The site on this target, a putative pterin-4-alpha-carbinolamine dehydratase, presents two kinds of chemistry side by side. A helical face carries aromatic and aliphatic side chains bordered by charges, while the neighbouring strand mixes aromatic rings with polar side chains and backbone groups. A binder has to cover the greasy surface while compensating any polar group that it takes away from water.

Target sequence: MKMERLERTAVEAQLTELSGWALNDAGSSISKTFKFANFVEAFGFMTQAALAAEKLNHHPEWFNVYSRVDVTLNTHDAGGLTELDFKLAKAMEKAAARGVV

The starting binder is a three-helix miniprotein of 78 residues: SVQGQIEATLEEIYAVIQGFQATNRALAKDPGSAESVRRFKRDQRALLKKLFKLLLRLMDLGVSDEELKRKVAALKRR

Predicted starting complex, target first:
């Protein structure tokens, strides 16, 4: 089932629940850089975020640079942002807060 | 065996870890080059695709989320 593109006001409302995410000029993607103490912690985050992405069947554009992970989210088929982008963003925030045990 | 398949998959994930480190070392040699950045992004996209497949394979083999976290943490310490 294809998720519907969110209106700008809905996007802005969802962003108020998140910290550190930036909306691009076109209003079609959000991005955040997650910073960790070292690569081991960054990879742990990536593993947990990847599991969340697979469960949602929705995947980020992201890159690991040493101890950080640069993330961009959008829904390509919708031409912008959908509820799935914000669900994944929230899952990534949870993964970043948990640390690797 | 299932356990043997789990261990083989974890070895592939370890290679992916080494791959991420290699892409960062390669970018650091010429970080201002558009060509270096393009190779970095291409190589990382390939590594991330492998990581997704390998994690899905572990889940299909019956590895729980909690067990997966522990197994990956052990790989990072190697």
């Amino acid at each position: 089932m294809k998720m519907e593109r969110l209106e700008r006001t809905a996007v802005e409302a969802q962003l108020t629940e998140l910290s550190g995410w930036a909306l691009n000029d076109a209003g079609s993607s959000i991005s955040k850089t997650f910073k960790f103490a070292n690569f081991v912690e960054a990879f742990g985050f990536m593993t947990q975020a990847a599991l969340a992405a697979e469960k949602l069947n929705h995947h980020p554009e992201w890159f690991n640079v040493y101890s950080r992970v640069d993330v961009t989210l959008n829904t390509h088929d919708a031409g912008g942002l959908t509820e799935l982008d914000f669900k994944l963003a929230k899952a990534m925030e949870k993964a970043a807060a948990r640390g690797v045990v | 065996s299932v356990q043997g398949q789990i261990e083989a998959t974890l070895e592939e994930i370890y290679a992916v870890i080494q791959g991420f480190q290699a892409t960062n070392r390669a970018l650091a040699k010429d970080p201002g080059s558009a060509e270096s950045v393009r190779r970095f992004k291409r190589d990382q996209r390939a590594l991330l695709k492998k990581l997704f497949k390998l994690l899905l394979r572990l889940m299909d083999l019956g590895v729980s989320d909690e067990e997966l976290k522990r197994k990956v943490a052990a790989l990072k310490r190697r």

All structures and effects on binding here are computed predictions, not measurements. Each candidate is made from the best design so far, called the template, and compared with it.

## Candidate 1: Asn24Met

Relative to the starting template, Asn24Met is predicted to be highly detrimental to binding. In the binder's first helix, Asn24 hydrogen-bonds to the backbone of target Asn64 and Tyr66 and to the Asn64 side chain, while resting against Val65 and Tyr66. Methionine has no amide to reproduce this network, which probably explains the loss, although the variant cannot be placed reliably on the target. Asn24 stays.

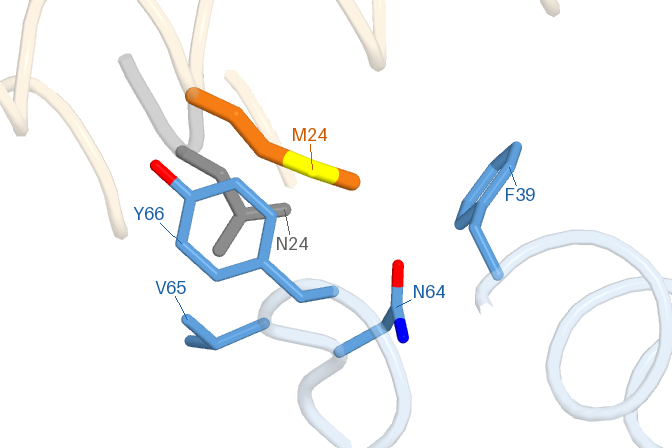
Asn24Met beside target Phe39, Asn64, Val65 and Tyr66, with the old side chain gray, the new one orange and target residues blue. The close-ups each come from a single predicted structure, whose polar contacts are dashed; the text goes by what most predictions agree on, which may be fewer bonds.

## Candidate 2: Gln44Val

With Gln44Val, predicted affinity is greatly diminished versus the template. Gln44, in the binder's second helix, lies against target Phe63 and Asn64 and hydrogen-bonds to the Asn64 backbone. The variant yields no trustworthy bound structure, but a short, nonpolar valine presumably leaves that backbone group without a partner. The swap is dropped.

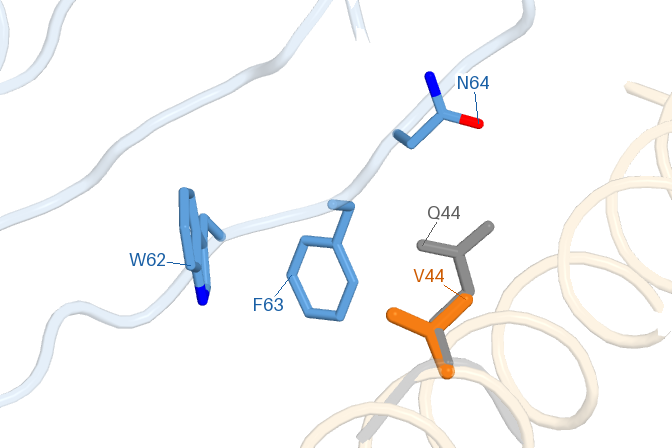
Gln44Val, laid onto the template's pose, near target Trp62, Phe63 and Asn64.

## Candidate 3: Leu56Arg and Lys69Ile

Note on Leu56Arg with Lys69Ile: predicted binding goes up sharply. In the binder's second helix, Leu56 only grazes target Glu54, whereas arginine forms a salt bridge with it and hydrogen-bonds to its backbone. In the third helix, Ile69 keeps the lysine's contact with target Gln48 and adds target Leu51.

Both swaps appear to suit their surroundings, pairing charge with opposite charge and hydrocarbon with hydrocarbon, but their contributions cannot be separated. Both enter the new template.

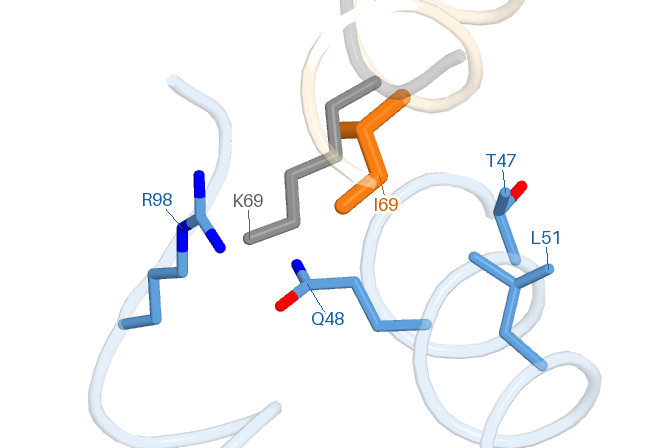
Lys69Ile among target Thr47, Gln48, Leu51 and Arg98.

## Candidate 4: Lys76Phe

Within the binder, the Lys76Phe swap increases predicted affinity for the target. Lys76, near the end of the third helix, touches target Val40 and Phe43 and hydrogen-bonds to the Val40 backbone. Phenylalanine gives up that bond, keeps both neighbours and reaches target Phe39. Binder Arg56 also settles against target Glu54. The gain may come from the added ring or from removing a charge beside a hydrophobic patch. Phe76 is carried forward.

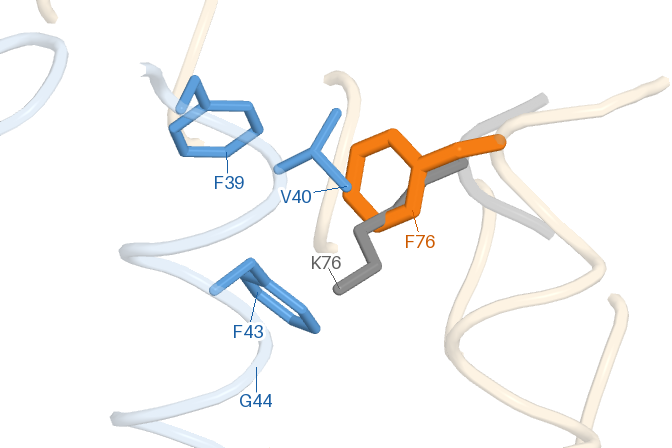
Lys76Phe with target Phe39, Val40, Phe43 and Gly44.

## Candidate 5: Gln44Val

On the updated template, Gln44Val is likely to be detrimental to binding. Valine still touches target Phe63 but loses the packing and backbone hydrogen bond at Asn64. Binder Asn24 also loses its hydrogen bonds to target Asn64, and binder Ile17 leaves target Phe39. New contacts elsewhere, including binder Phe40 with target Val65, apparently do not compensate. This suggests that Gln44 helps hold the wider polar network in place, and the template keeps it.

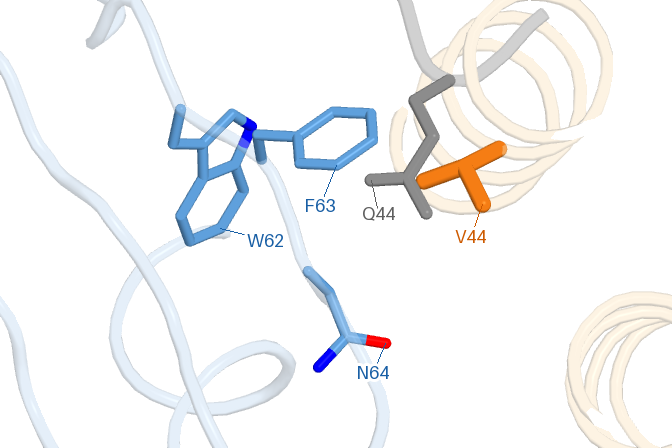
Gln44Val beside target Trp62, Phe63 and Asn64.

## Candidate 6: Glu11Arg and Met59Leu

Status of Glu11Arg with Met59Leu: predicted affinity is about that of the template. Binder position 11, in the first helix, has no lasting contact with the target with either charge. In the second helix, Met59 touches target Leu51 and Lys55, while the shorter leucine reaches only Leu51. The Lys55 contact therefore seems to matter little. Neither swap is kept.

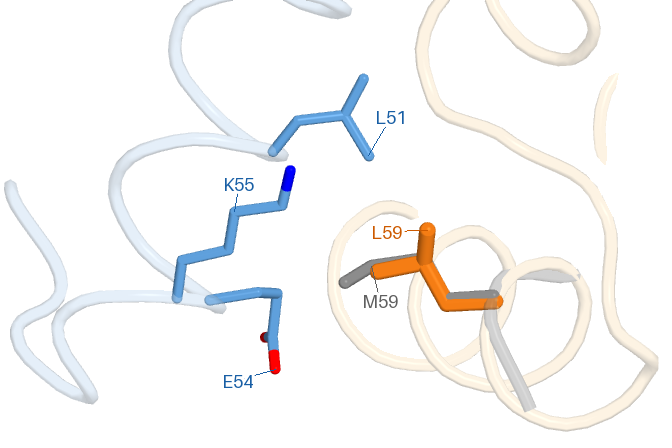
Met59Leu near target Leu51, Glu54 and Lys55.

## Candidate 7: Phe40Gln and Glu66Gln

Note on Phe40Gln with Glu66Gln: modelled binding stays roughly put. Phe40, in the binder's second helix, rests on target Phe63, which glutamine only brushes. In the third helix, neutral Gln66 loses the glutamate's salt bridge to target Arg98.

Other contacts shift too. Binder Leu27 and Val37 now meet target Phe63, perhaps standing in for the missing ring, while binder Asn24 loses its bond to the target Asn64 backbone and binder Arg45 its bridge to target Glu61. The template is unchanged.

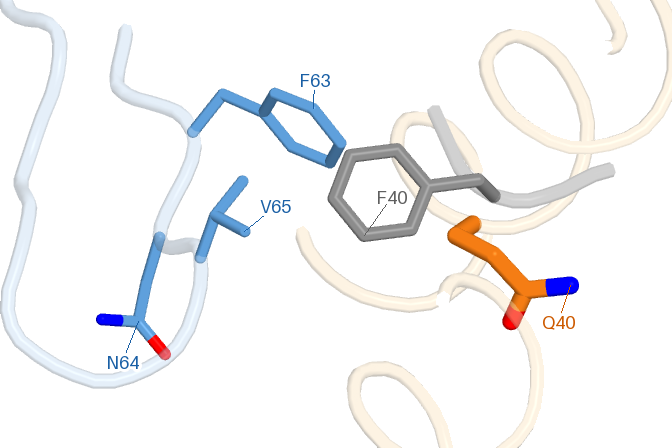
Phe40Gln with target Phe63, Asn64 and Val65.

## Candidate 8: Gln44Glu and Phe52Leu

Together, Gln44Glu and Phe52Leu do not appreciably alter the binder's predicted affinity. Glutamate has glutamine's reach and retains both the packing against target Phe63 and Asn64 and the backbone hydrogen bond. Set against valine, this suggests that length and polarity matter at position 44. Further along the second helix, Leu52 keeps target Ala50 and His59 but lets go of Glu54 and Pro60. Neither swap is adopted.

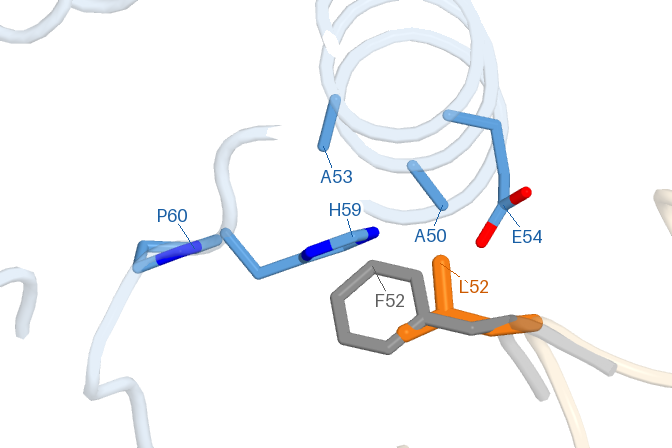
Phe52Leu among target Ala50, Ala53, Glu54, His59 and Pro60.

## Candidate 9: Leu48Ser

Leu48Ser is likely, relative to the template, to benefit binding. Leu48, in the middle of the binder's second helix, leans on target Trp62, and serine replaces that packing with a hydrogen bond. Although tryptophan is largely hydrophobic, its ring NH can donate to a hydroxyl, which plausibly explains the preference. Meanwhile, binder Phe20 gains contact with target Met46 and binder Phe52 loses target Glu54, so a small change in fit may also contribute. Ser48 joins the template.

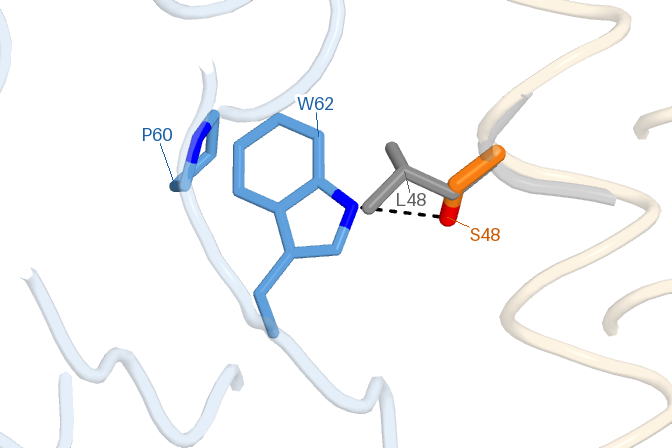
Leu48Ser beside target Pro60 and Trp62.

## Candidate 10: Glu66Asp and Arg70Val

With Glu66Asp and Arg70Val, computed affinity is essentially retained. In this template, neither of these third-helix positions engages the target consistently. Asp66 forms a salt bridge with target Arg98, Val70 remains uninvolved, and binder Ile69 slips off target Leu51. The bridge may be offset by that loss, or may be worth little in competition with water. The pair is set aside.

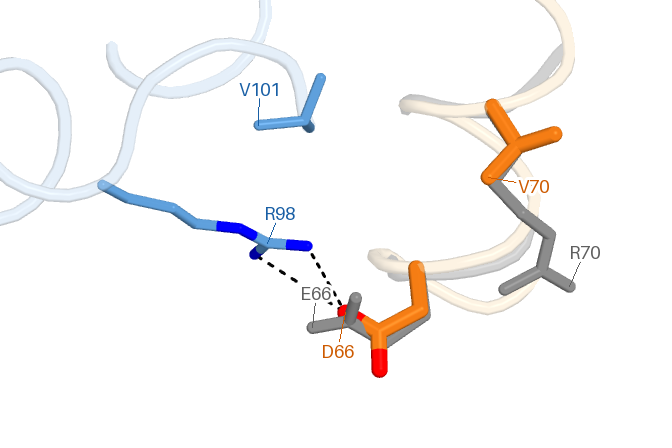
Glu66Asp and Arg70Val with target Arg98 and Val101.

## Candidate 11: Val72Asn

Note on Val72Asn: predicted binding holds about level. Val72, in the binder's third helix, sits against target Phe43 and Thr47, while asparagine keeps only Thr47. Trading a hydrophobic contact for an amide might be expected to carry a cost, and the contacts do not explain why none appears. Val72 stays.

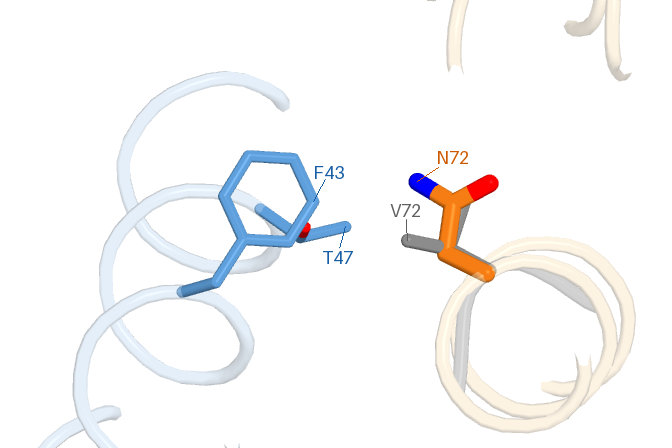
Val72Asn near target Phe43 and Thr47.

## Candidate 12: Ala28Gly and Phe52Asp

Within the binder, Ala28Gly and Phe52Asp leave modelled affinity about the same. Position 28, in the first helix, only skims target Tyr66 as either residue. Asp52 gives up the ring's contacts with target Ala50, His59, Pro60 and Trp62 and puts a negative charge near target Glu54. Binder Arg56 also loses its hydrogen bond to that glutamate's backbone. These changes look unfavorable and do not account for the neutral outcome. Neither swap is kept.

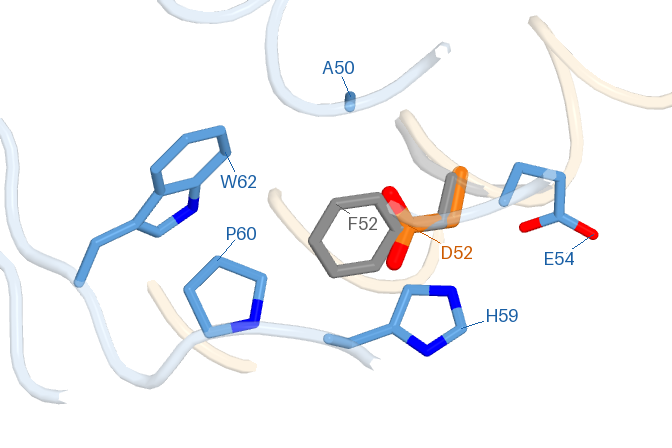
Phe52Asp among target Ala50, Glu54, His59, Pro60 and Trp62.

## Candidate 13: Phe76Ala

Phe76Ala is likely to be neutral for binding relative to the template. Alanine retains target Val40 but no longer reaches Phe39 or Phe43. Binder Phe20 also loses target Phe39, while binder Ala73 and Arg77 pick up target Val100 and Val40, respectively.

Since a methyl group does about as well as a ring, the earlier gain at this position may owe more to removing lysine than to aromatic packing, although the new contacts could also be compensating. Phe76 remains.

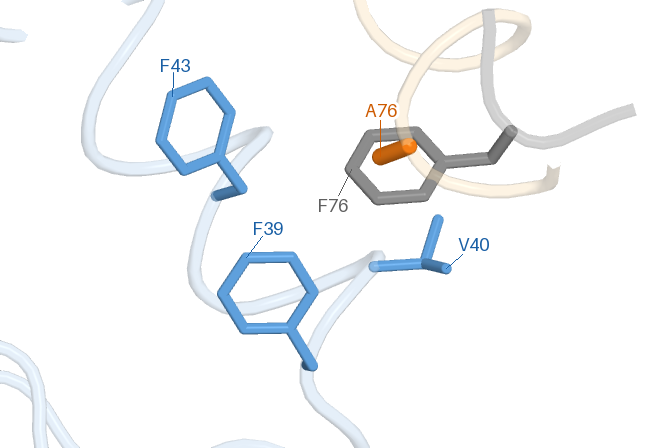
Phe76Ala beside target Phe39, Val40 and Phe43.

## Candidate 14: Ile69Leu

Status of Ile69Leu: expected affinity stays close to the template's. Leucine preserves the contacts with target Gln48 and Leu51 and extends to Thr47 and Val101. The two isomers appear to serve this part of the helical face equally well, and touching more residues brings no evident advantage. Ile69 stays.

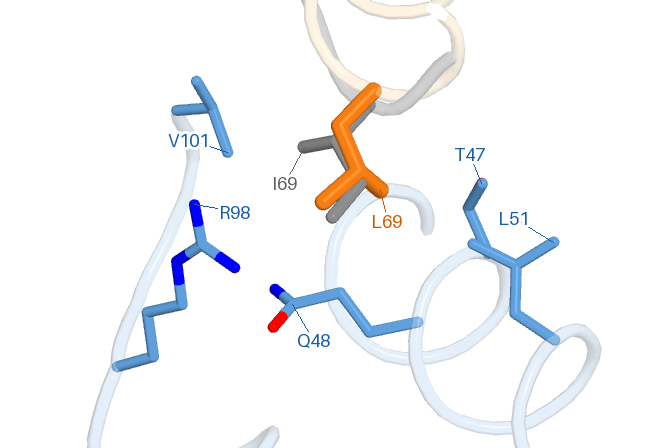
Ile69Leu with target Thr47, Gln48, Leu51, Arg98 and Val101.

## Candidate 15: Phe40Tyr and Arg45Ile

Note on Phe40Tyr with Arg45Ile: computed binding hardly moves. Both positions face the target's strand from the second helix. Tyr40 keeps target Phe63, loses Val65 and adds a hydrogen bond to the Asn64 backbone. Ile45 also keeps target Phe63 but cannot form the arginine's salt bridge to Glu61, and binder Gln44 comes away from Phe63. The gains and losses may cancel, or each may be small. The template is unchanged.

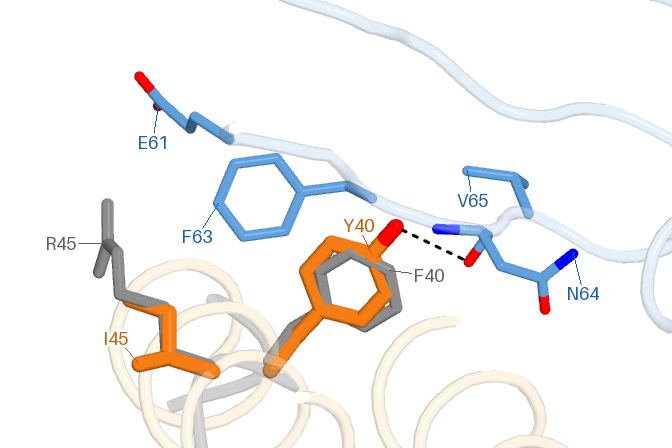
Phe40Tyr and Arg45Ile near target Glu61, Phe63, Asn64 and Val65.

## Candidate 16: Arg45Lys

The Arg45Lys swap makes little difference to the binder's predicted affinity. Lysine still lies along target Phe63 but, despite its positive charge, does not keep the bridge to target Glu61. This single swap suggests that the bridge is dispensable. What arginine, isoleucine and lysine share here is hydrocarbon that can rest on the ring. Arg45 stays.

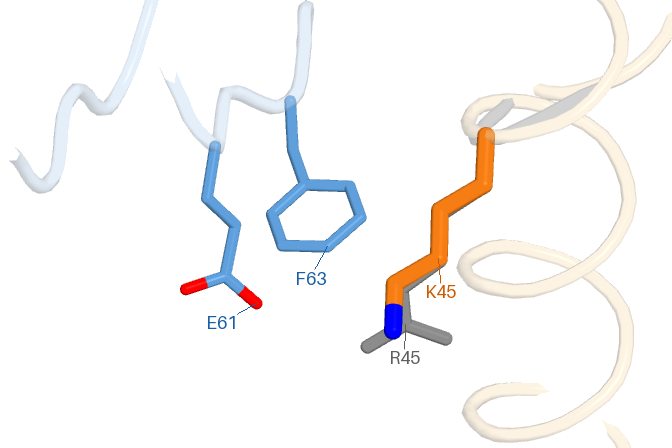
Arg45Lys beside target Glu61 and Phe63.

## Candidate 17: Gln21Lys and Met59Leu

Gln21Lys with Met59Leu is likely, relative to the template, to be neutral for binding. In the binder's first helix, Lys21 touches target Phe39 as glutamine does, probably through the methylene groups common to both. Leu59 again keeps target Leu51 and loses Lys55. Neither swap is carried forward.

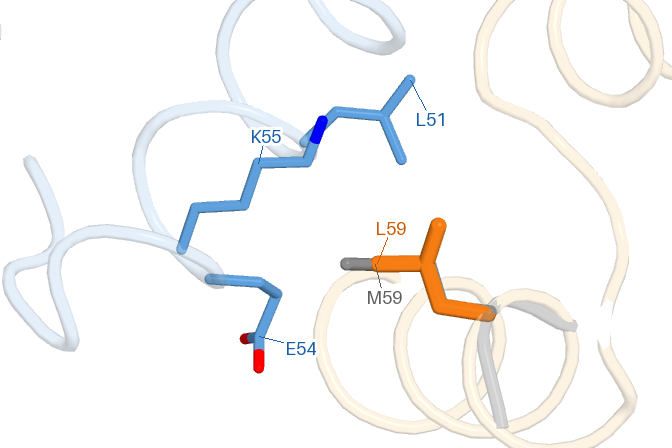
Met59Leu with target Leu51, Glu54 and Lys55.

## What the target asks of a binder

The best design overall is candidate 9, which carries Leu48Ser, Leu56Arg, Lys69Ile and Lys76Phe. Its interface is modelled with confidence, and it is predicted to bind far better than the start.

Final sequence: SVQGQIEATLEEIYAVIQGFQATNRALAKDPGSAESVRRFKRDQRALSKKLFKLLRRLMDLGVSDEELIRKVAALFRR

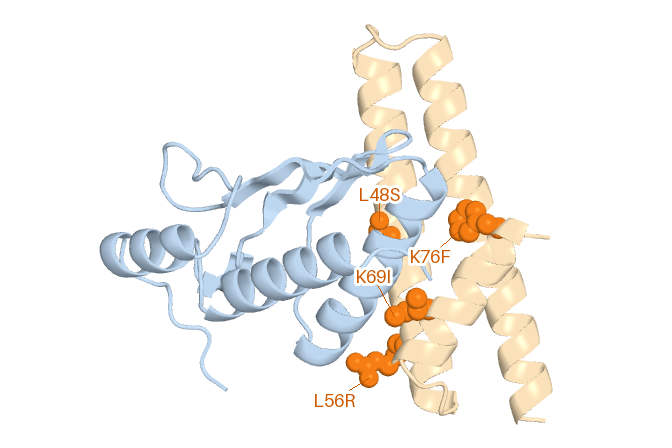
The final complex, with the target pale blue, the binder pale orange and the side chains that differ from the start as orange spheres.

Along the target's strand, the predictions favor polar side chains of suitable reach: asparagine at binder position 24 for target Asn64 and Tyr66, glutamine or perhaps glutamate at 44 for the Asn64 backbone, and serine at 48 for target Trp62.

On the helical face, they favor arginine at binder position 56 opposite target Glu54, in combination with isoleucine or leucine at 69 against target Gln48 and Leu51. Position 76 suits a nonpolar residue, large or small. Binder Ile17, Phe20 and Leu51 cover target Phe43, and binder Leu55 and Leu68 meet target Thr47 and Leu51, respectively, although no candidate tests these positions.

Binder positions 21, 40, 45, 52, 59, 66 and 72 tolerate the swaps tried, many of them in pairs, and salt bridges to target Glu61 or Arg98 bring no clear predicted benefit. The predictions argue against replacing the amides at 24 and 44 with hydrophobic side chains, against leucine at 48, and against lysine at 76 beside the target's hydrophobic patch.